# Fitting a minibinder to an actinomycete antibiotic biosynthesis protein

How can a small protein cover a greasy surface that also carries charges? This site, on an antibiotic biosynthesis protein from Actinomycetes, mixes leucines and tryptophans with arginines and aspartate. Burying the first kind releases water, while burying the second without a partner is costly. All structures and binding effects here come from computation, not experiment.

Target sequence: MPARMAYDEWERAGQQLAGVLDSSSWWLGDWLVYGKDHYTDRYRRGIRAAGLSYQTLRNYAWVARRFGLARRRPALSFQHHAELASMPAGEQDLWLDRAEAGRWSTKQLRAALRAARPDERRPRTLTEPSGRLEVPGHRLRRWHAAAEQLGVDFEQWVTATLDSAAASALDARDPVRPVAVSA

Starting binder, 65 residues in three helices: QSLYELFMKILKSLNEEDYEEFFKDFIKIFEEAKEYKEKGKVSPSTPKEFEEAYKELFEKYKKKR

Predicted structure:
Amino acid sequence: MPARMAYDEWERAGQQLAGVLDSSSWWLGDWLVYGKDHYTDRYRRGIRAAGLSYQTLRNYAWVARRFGLARRRPALSFQHHAELASMPAGEQDLWLDRAEAGRWSTKQLRAALRAARPDERRPRTLTEPSGRLEVPGHRLRRWHAAAEQLGVDFEQWVTATLDSAAASALDARDPVRPVAVSA
Amino acid sequence: QSLYELFMKILKSLNEEDYEEFFKDFIKIFEEAKEYKEKGKVSPSTPKEFEEAYKELFEKYKKKR
Repeated sequence: MPARMAYDEWERAGQQLAGVLDSSSWWLGDWLVYGKDHYTDRYRRGIRAAGLSYQTLRNYAWVARRFGLARRRPALSFQHHAELASMPAGEQDLWLDRAEAGRWSTKQLRAALRAARPDERRPRTLTEPSGRLEVPGHRLRRWHAAAEQLGVDFEQWVTATLDSAAASALDARDPVRPVAVSA
Repeated sequence: QSLYELFMKILKSLNEEDYEEFFKDFIKIFEEAKEYKEKGKVSPSTPKEFEEAYKELFEKYKKKR
């Protein structure tokens, strides 16, 4: 009896704390978006002074930019939105509606996304549990810097670059496509 | 006026030095809350304590105006 009652109180407190964290994740993201847009030098110095990795904070900023205040679902977590951040707004709203109606966890949302488009579903951070790609930190920092200099989202830039390379490689296997080498 | 609205007003009004200190203080609270949740250090008062920590931080910088 006492252990069961303590567990229920602990679980409820954990859910309430998760709610606080979800709210402050949005605040952090919104702060980073505003700072990047209006205080570029100050933004970089603040991140270095706090000792946090740029890569860790970039995700909060990206999700916050993708979901304006009116489109955020209080019944769903920040992570639910993060899973959908790369999609067009119409698809985002569709999946958010389904996740809300079904009271899905983020795990359930990820499973539903995989079932709908398994071949097109990209792992978060270029990895899957069994096939995780390890990237040296100095290389990853260079890739982030390149995307920032180009003014594009890091994940979008990496994805587009790899898709382009794959398309070129696969196109080279098509013998019916003539190569214009004339003079 | 919600805490979000107060947060955004503070963010837009801070000078360079206060912006940096505010960010450090905010991140300290945020990371501590994550650690409490991850390690299961949660009591019934814990969520309110972190909400109050954010509120106190925001009031500190609101009063600097």

Each mutant carries replacements in the binder and is compared with the reference, the best design so far.

## Along binder helix 2

Q: Is Y19W predicted to outperform the reference at binding?

A: No, they perform alike. Tyrosine packs against target W31 and R42 and hydrogen-bonds to W31. Tryptophan loses that bond but reaches target Y39, Y43 and G46, perhaps an even trade.

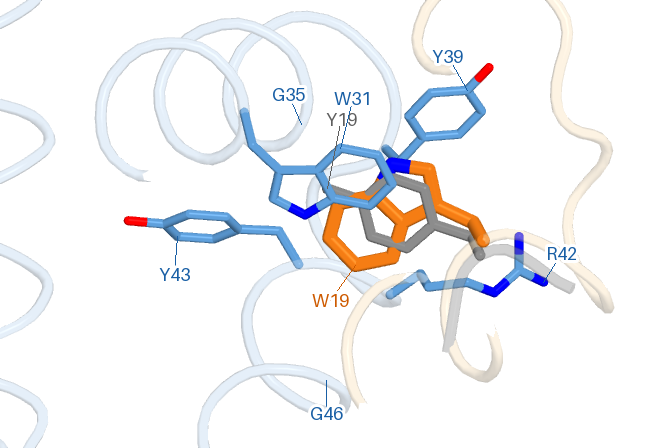
Y19W beside target W31, Y39, R42 and Y43, with the old side chain gray, the new one orange and the target blue. These views use one predicted model apiece and draw its polar contacts as dashes; the description keeps to bonds found in a majority of the models.

Q: Is E16Y likely to strengthen binding?

A: No, it is predicted to weaken it greatly, leaving no reliable bound arrangement. The glutamate lies near target D41 and forms a salt bridge with R45. Tyrosine cannot supply that charge, although Y19W loses the same bridge harmlessly, so the explanation is incomplete.

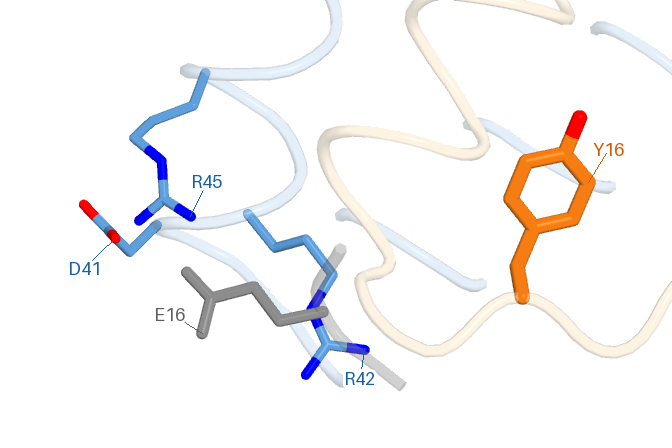
E16Y overlaid on the reference pose, near target D41, R42 and R45.

Q: Does the A33L and K37Y mutant show enhanced predicted affinity?

A: Yes, and it becomes the reference. Alanine touches only target L21, whereas leucine adds L17 and V20. Tyrosine keeps lysine's contacts with target L17, A18 and L21. Fuller nonpolar coverage plausibly helps, but neither replacement can claim the credit alone.

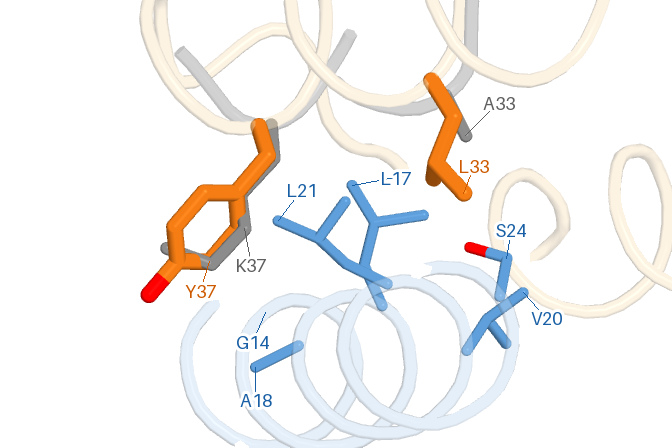
A33L and K37Y against target L17, A18, V20 and L21.

Q: What is the call on F23W with Y37E: keep, cut or indifferent?

A: Indifferent; modelled binding is flat, so the reference stands. Tryptophan retains phenylalanine's pocket around target L28 and W31, adding L57 and a hydrogen bond to the G46 backbone. Glutamate loses target A18, so gain and loss may cancel.

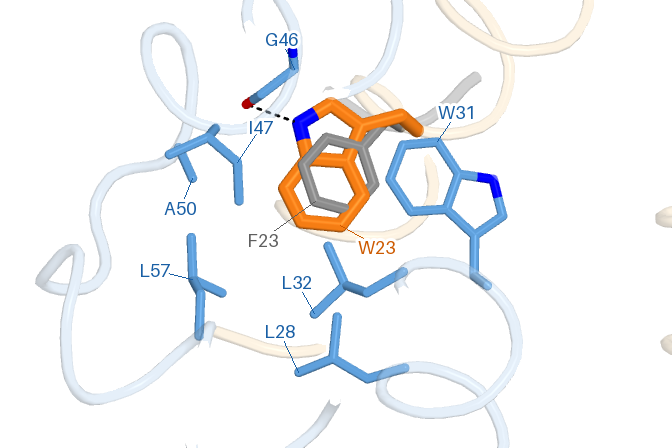
F23W among target L28, W31, G46 and L57.

## Across the three helices

Q: Is L3H expected to bind less well than the reference?

A: No, comparable binding is expected. Leucine and histidine both rest on target W27, suggesting that this spot near the start of helix 1 tolerates some polarity.

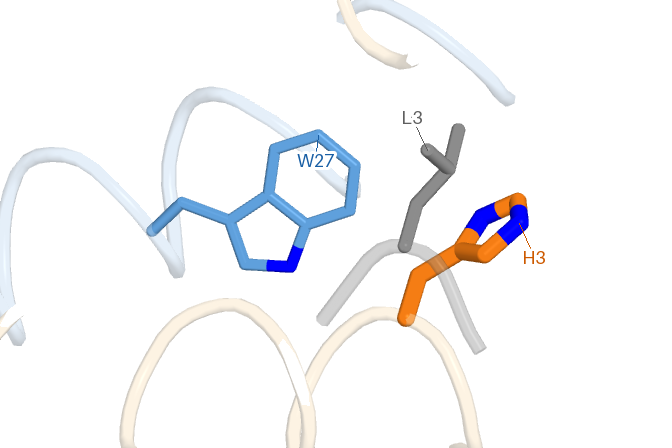
L3H next to target W27.

Q: Would E16I with I27Q make a stronger or weaker candidate?

A: Far weaker in the prediction, which finds no convincing complex. Isoleucine removes the charge that pairs with target R45, while glutamine puts a polar amide where binder I27 meets target L28, A50 and L52. Either could be responsible.

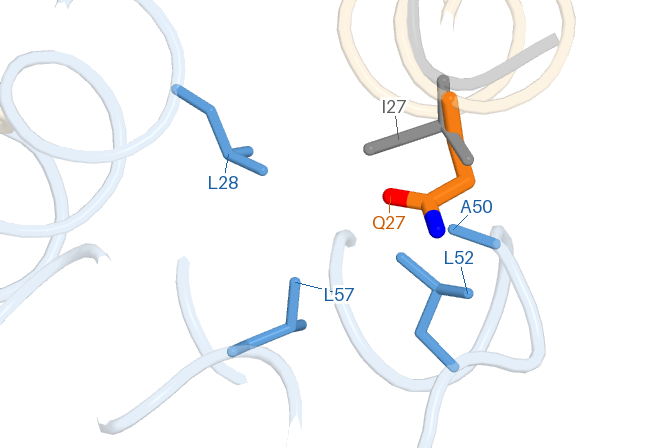
I27Q overlaid on the reference pose, near target L28, A50 and L52.

Q: Is F50S predicted to outperform the reference?

A: No, it underperforms. Phenylalanine on helix 3 covers target L17, while serine only grazes L17 and V20, probably leaving nonpolar surface exposed.

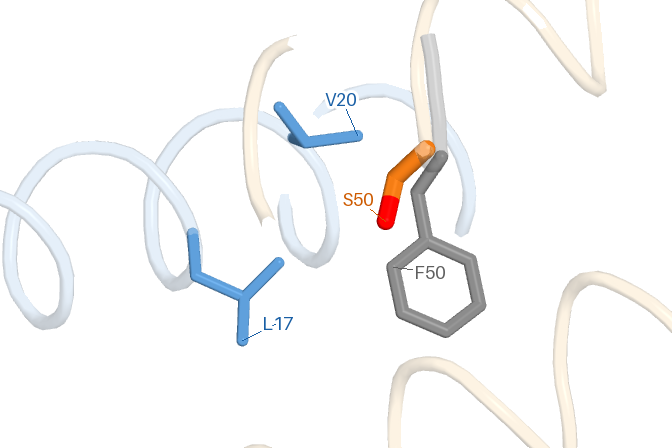
F50S facing target L17 and V20.

Q: Are F50L and Y54H together likely to strengthen binding?

A: No, they are predicted to weaken it. Leucine hardly reaches target L17. Histidine preserves tyrosine's hydrogen bond to target S24 and contact with W27, but loses V20. Both smaller side chains cover less, and their effects cannot be separated.

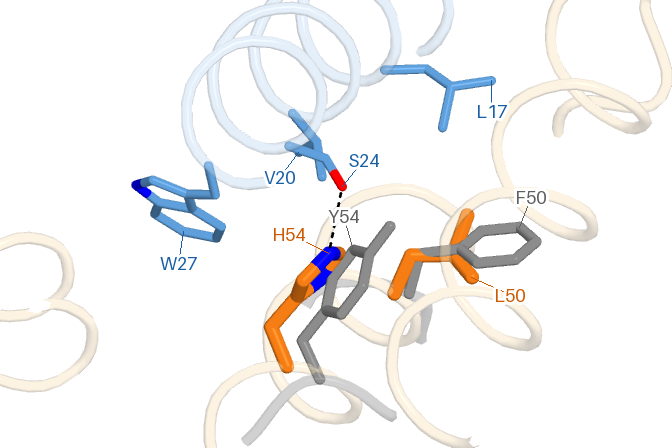
F50L and Y54H beside target L17, V20, S24 and W27.

Q: Does S43I show enhanced computed affinity?

A: No, it is comparable. In the loop before helix 3, serine and isoleucine alike only brush target A13, so the added hydrocarbon seems to have little to bury.

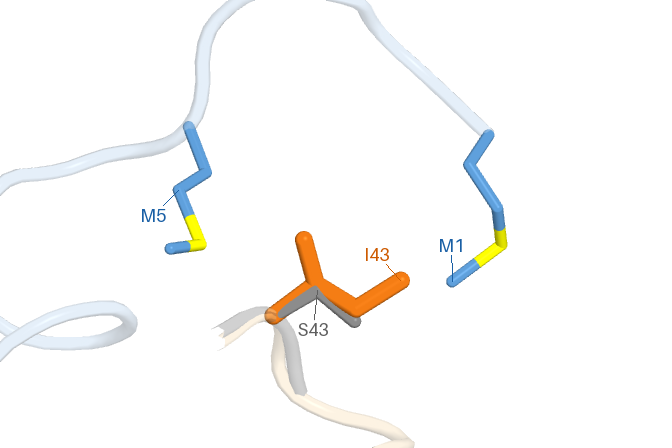
S43I with target M1 and M5.

## Around target W27, W31 and R42

Q: For F7R, is it keep, cut or indifferent?

A: Indifferent; predicted binding is unchanged. Phenylalanine on helix 1 touches target W27 and W31, and arginine retains only W27. Its flat, charged tip can lie against aromatic rings, which may compensate.

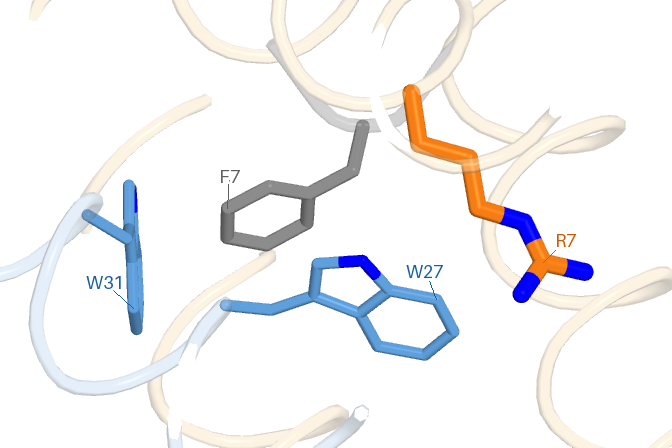
F7R near target W27 and W31.

Q: Is Y4E predicted to bind less well than the reference?

A: No, better binding is expected, and this mutant becomes the reference. Tyrosine packs on target W27 and L69 and hydrogen-bonds to D30, whereas glutamate merely skims W27. Those losses do not explain the gain. Shifts elsewhere might contribute: binder L11 reaches target D30, and binder E16 loses its close approach to the like-charged target D41.

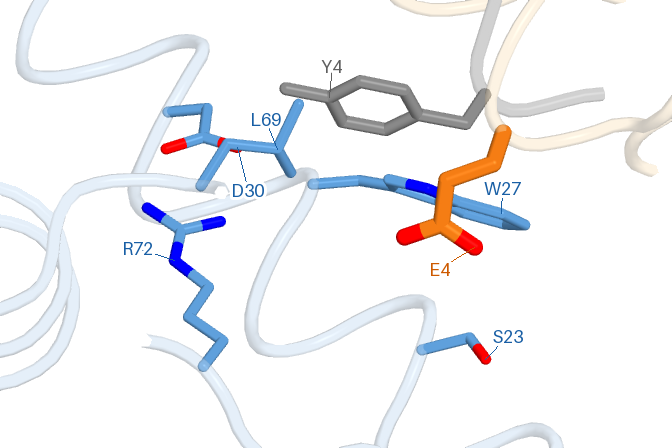
Y4E with target S23, W27, D30 and L69.

Q: Would E20L be a stronger or weaker candidate?

A: Neither; the prediction makes it equivalent. Glutamate on helix 2 forms a salt bridge with target R42, while leucine scarcely meets R42 and G46. The bridge seems dispensable, perhaps because water competes for it.

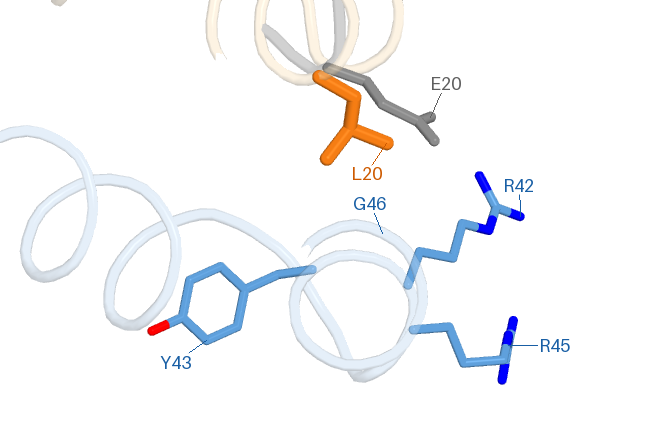
E20L beside target R42, R45 and G46.

Q: Is Y19P predicted to outperform the reference?

A: No, it underperforms badly, with no dependable docking. Tyrosine now hydrogen-bonds to the backbone of target W31 and G35 and also packs against Y34, Y39 and R42. Proline offers neither the aromatic ring nor the hydroxyl, and may distort helix 2.

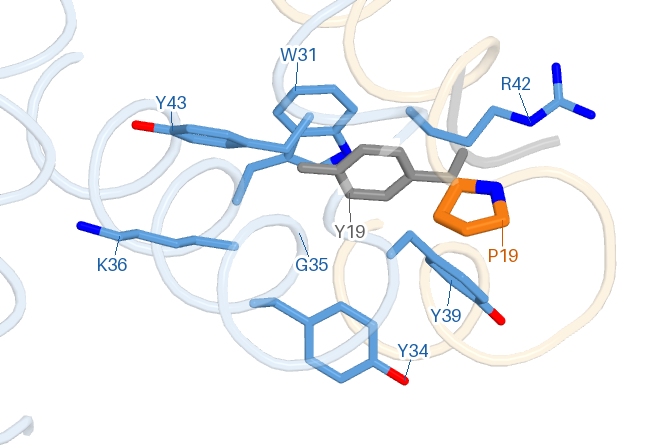
Y19P overlaid on the reference pose, near target W31, G35, Y39 and R42.

## The target's leucines and aromatic face

Q: Is E31F likely to strengthen binding?

A: Yes, the prediction favors it, and it becomes the reference. Both side chains meet target L52 from helix 2, but a nonpolar ring presumably suits leucine better than a carboxylate does. Binder Y19 also gains target Y43, and binder F23 gains target I47.

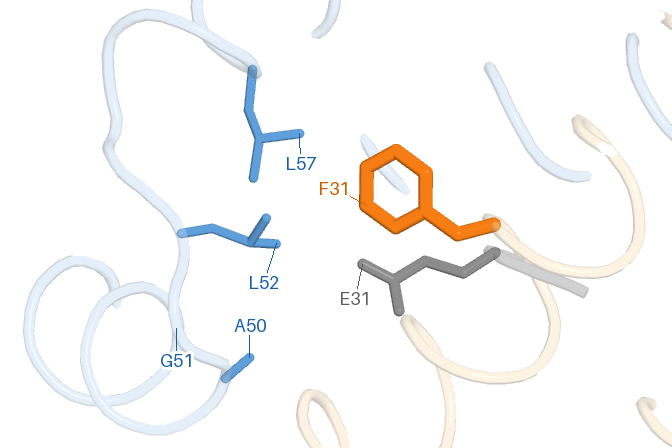
E31F near target A50, L52 and L57.

Q: Does L3M show enhanced modelled affinity?

A: No, it is comparable. Methionine sits on target W27 as leucine and histidine do, again suggesting an undemanding position.

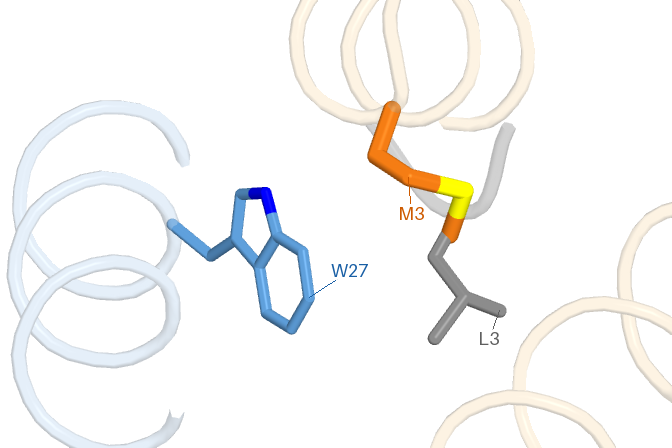
L3M next to target W27.

Q: What is the call on Y19W in this reference: keep, cut or indifferent?

A: Cut; predicted binding worsens. Tryptophan keeps most neighbors but loses target Y34 and the hydrogen bonds to W31 and G35. Tyrosine has more contacts here than in the starting design, which may be why the same replacement, neutral then, now has a cost.

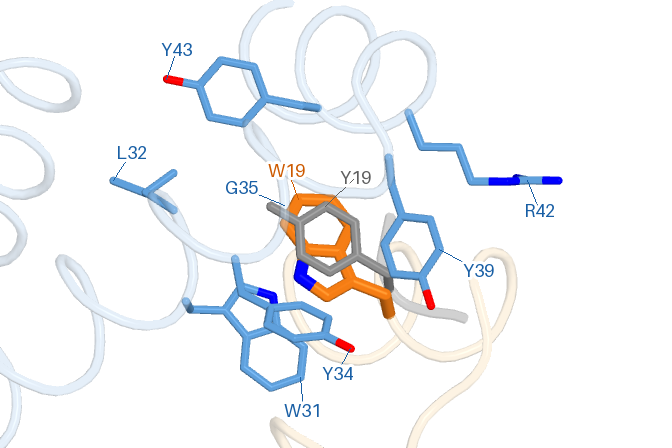
Y19W among target W31, Y34, G35 and Y39.

Q: Is weaker binding expected from Y37L with F58P?

A: Yes, much weaker binding is predicted, and no trustworthy placement emerges. Binder Y37 covers target L17, A18 and L21, while binder F58 rests on target W27. Proline could disrupt helix 3, and the earlier mutant containing Y37E holds up, so suspicion falls on F58P, though it is never tested alone.

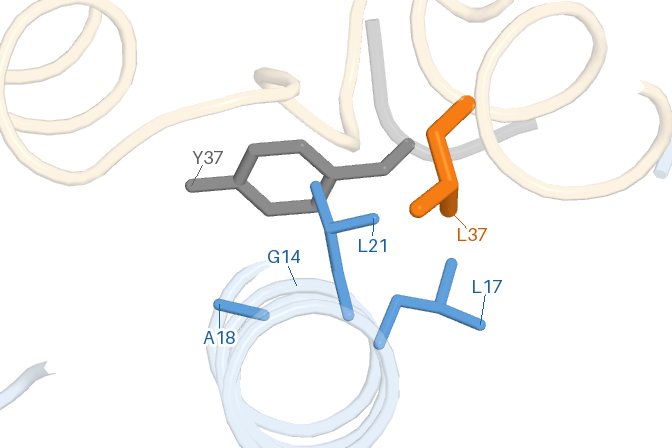
Y37L beside target G14, L17, A18 and L21.

Q: Would F7M be a stronger or weaker candidate?

A: Weaker, by prediction. Phenylalanine now contacts target W27 and D30, and methionine keeps only W27. Arginine also keeps only W27 yet is tolerated in an earlier reference, so contacts alone do not settle this. A flat side-chain end may matter, or the changed surroundings may.

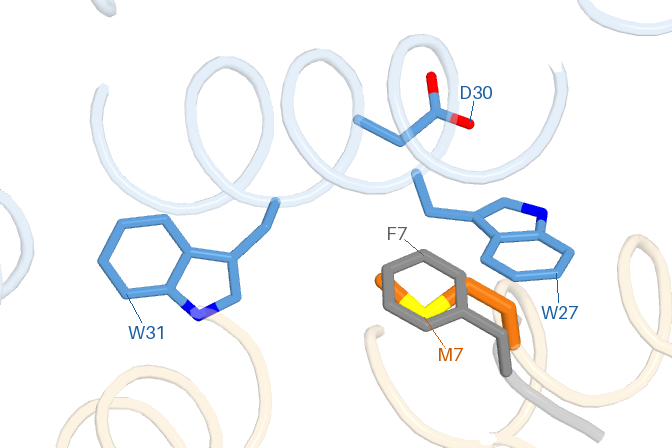
F7M near target W27, D30 and W31.

## The whole interface

The best design carries Y4E, E31F, A33L and K37Y. It is predicted to bind far better than the starting binder, with a confidently modelled interface in which binder E4 hydrogen-bonds to target S23.

Final sequence: QSLEELFMKILKSLNEEDYEEFFKDFIKIFFELKEYYEKGKVSPSTPKEFEEAYKELFEKYKKKR

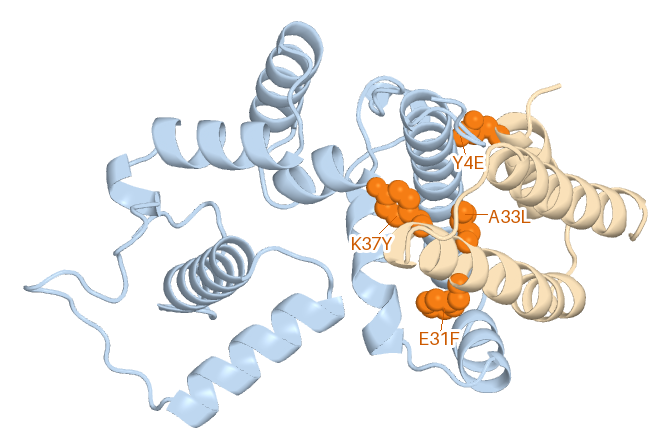
The final complex, target pale blue and binder pale orange, with side chains that differ from the start as orange spheres.

Q: What does this target want from a binder?

A: The predictions favor broad nonpolar coverage from helix 2: phenylalanine at binder 31 against target L52, and L33 with Y37 over the target's L17–L21 stretch. Binder F23, F26, I27 and F30 line the surface between them and target W31, though none is tested alone. On helix 3, binder F50 covers target L17, and binder Y54 spans target V20, S24 and W27.

They also favor tyrosine at binder 19, combining ring packing with hydrogen bonds to the target backbone, and glutamate at 16 near the target's arginines. On helix 1, glutamate is preferred to tyrosine at 4, and phenylalanine to methionine at 7. Binder positions 3, 20 and 43 tolerate the replacements tried.

The predictions argue against proline in the binding helices, swapping binder E16 for a bulky uncharged residue, and shrinking the aromatic side chains of helix 3.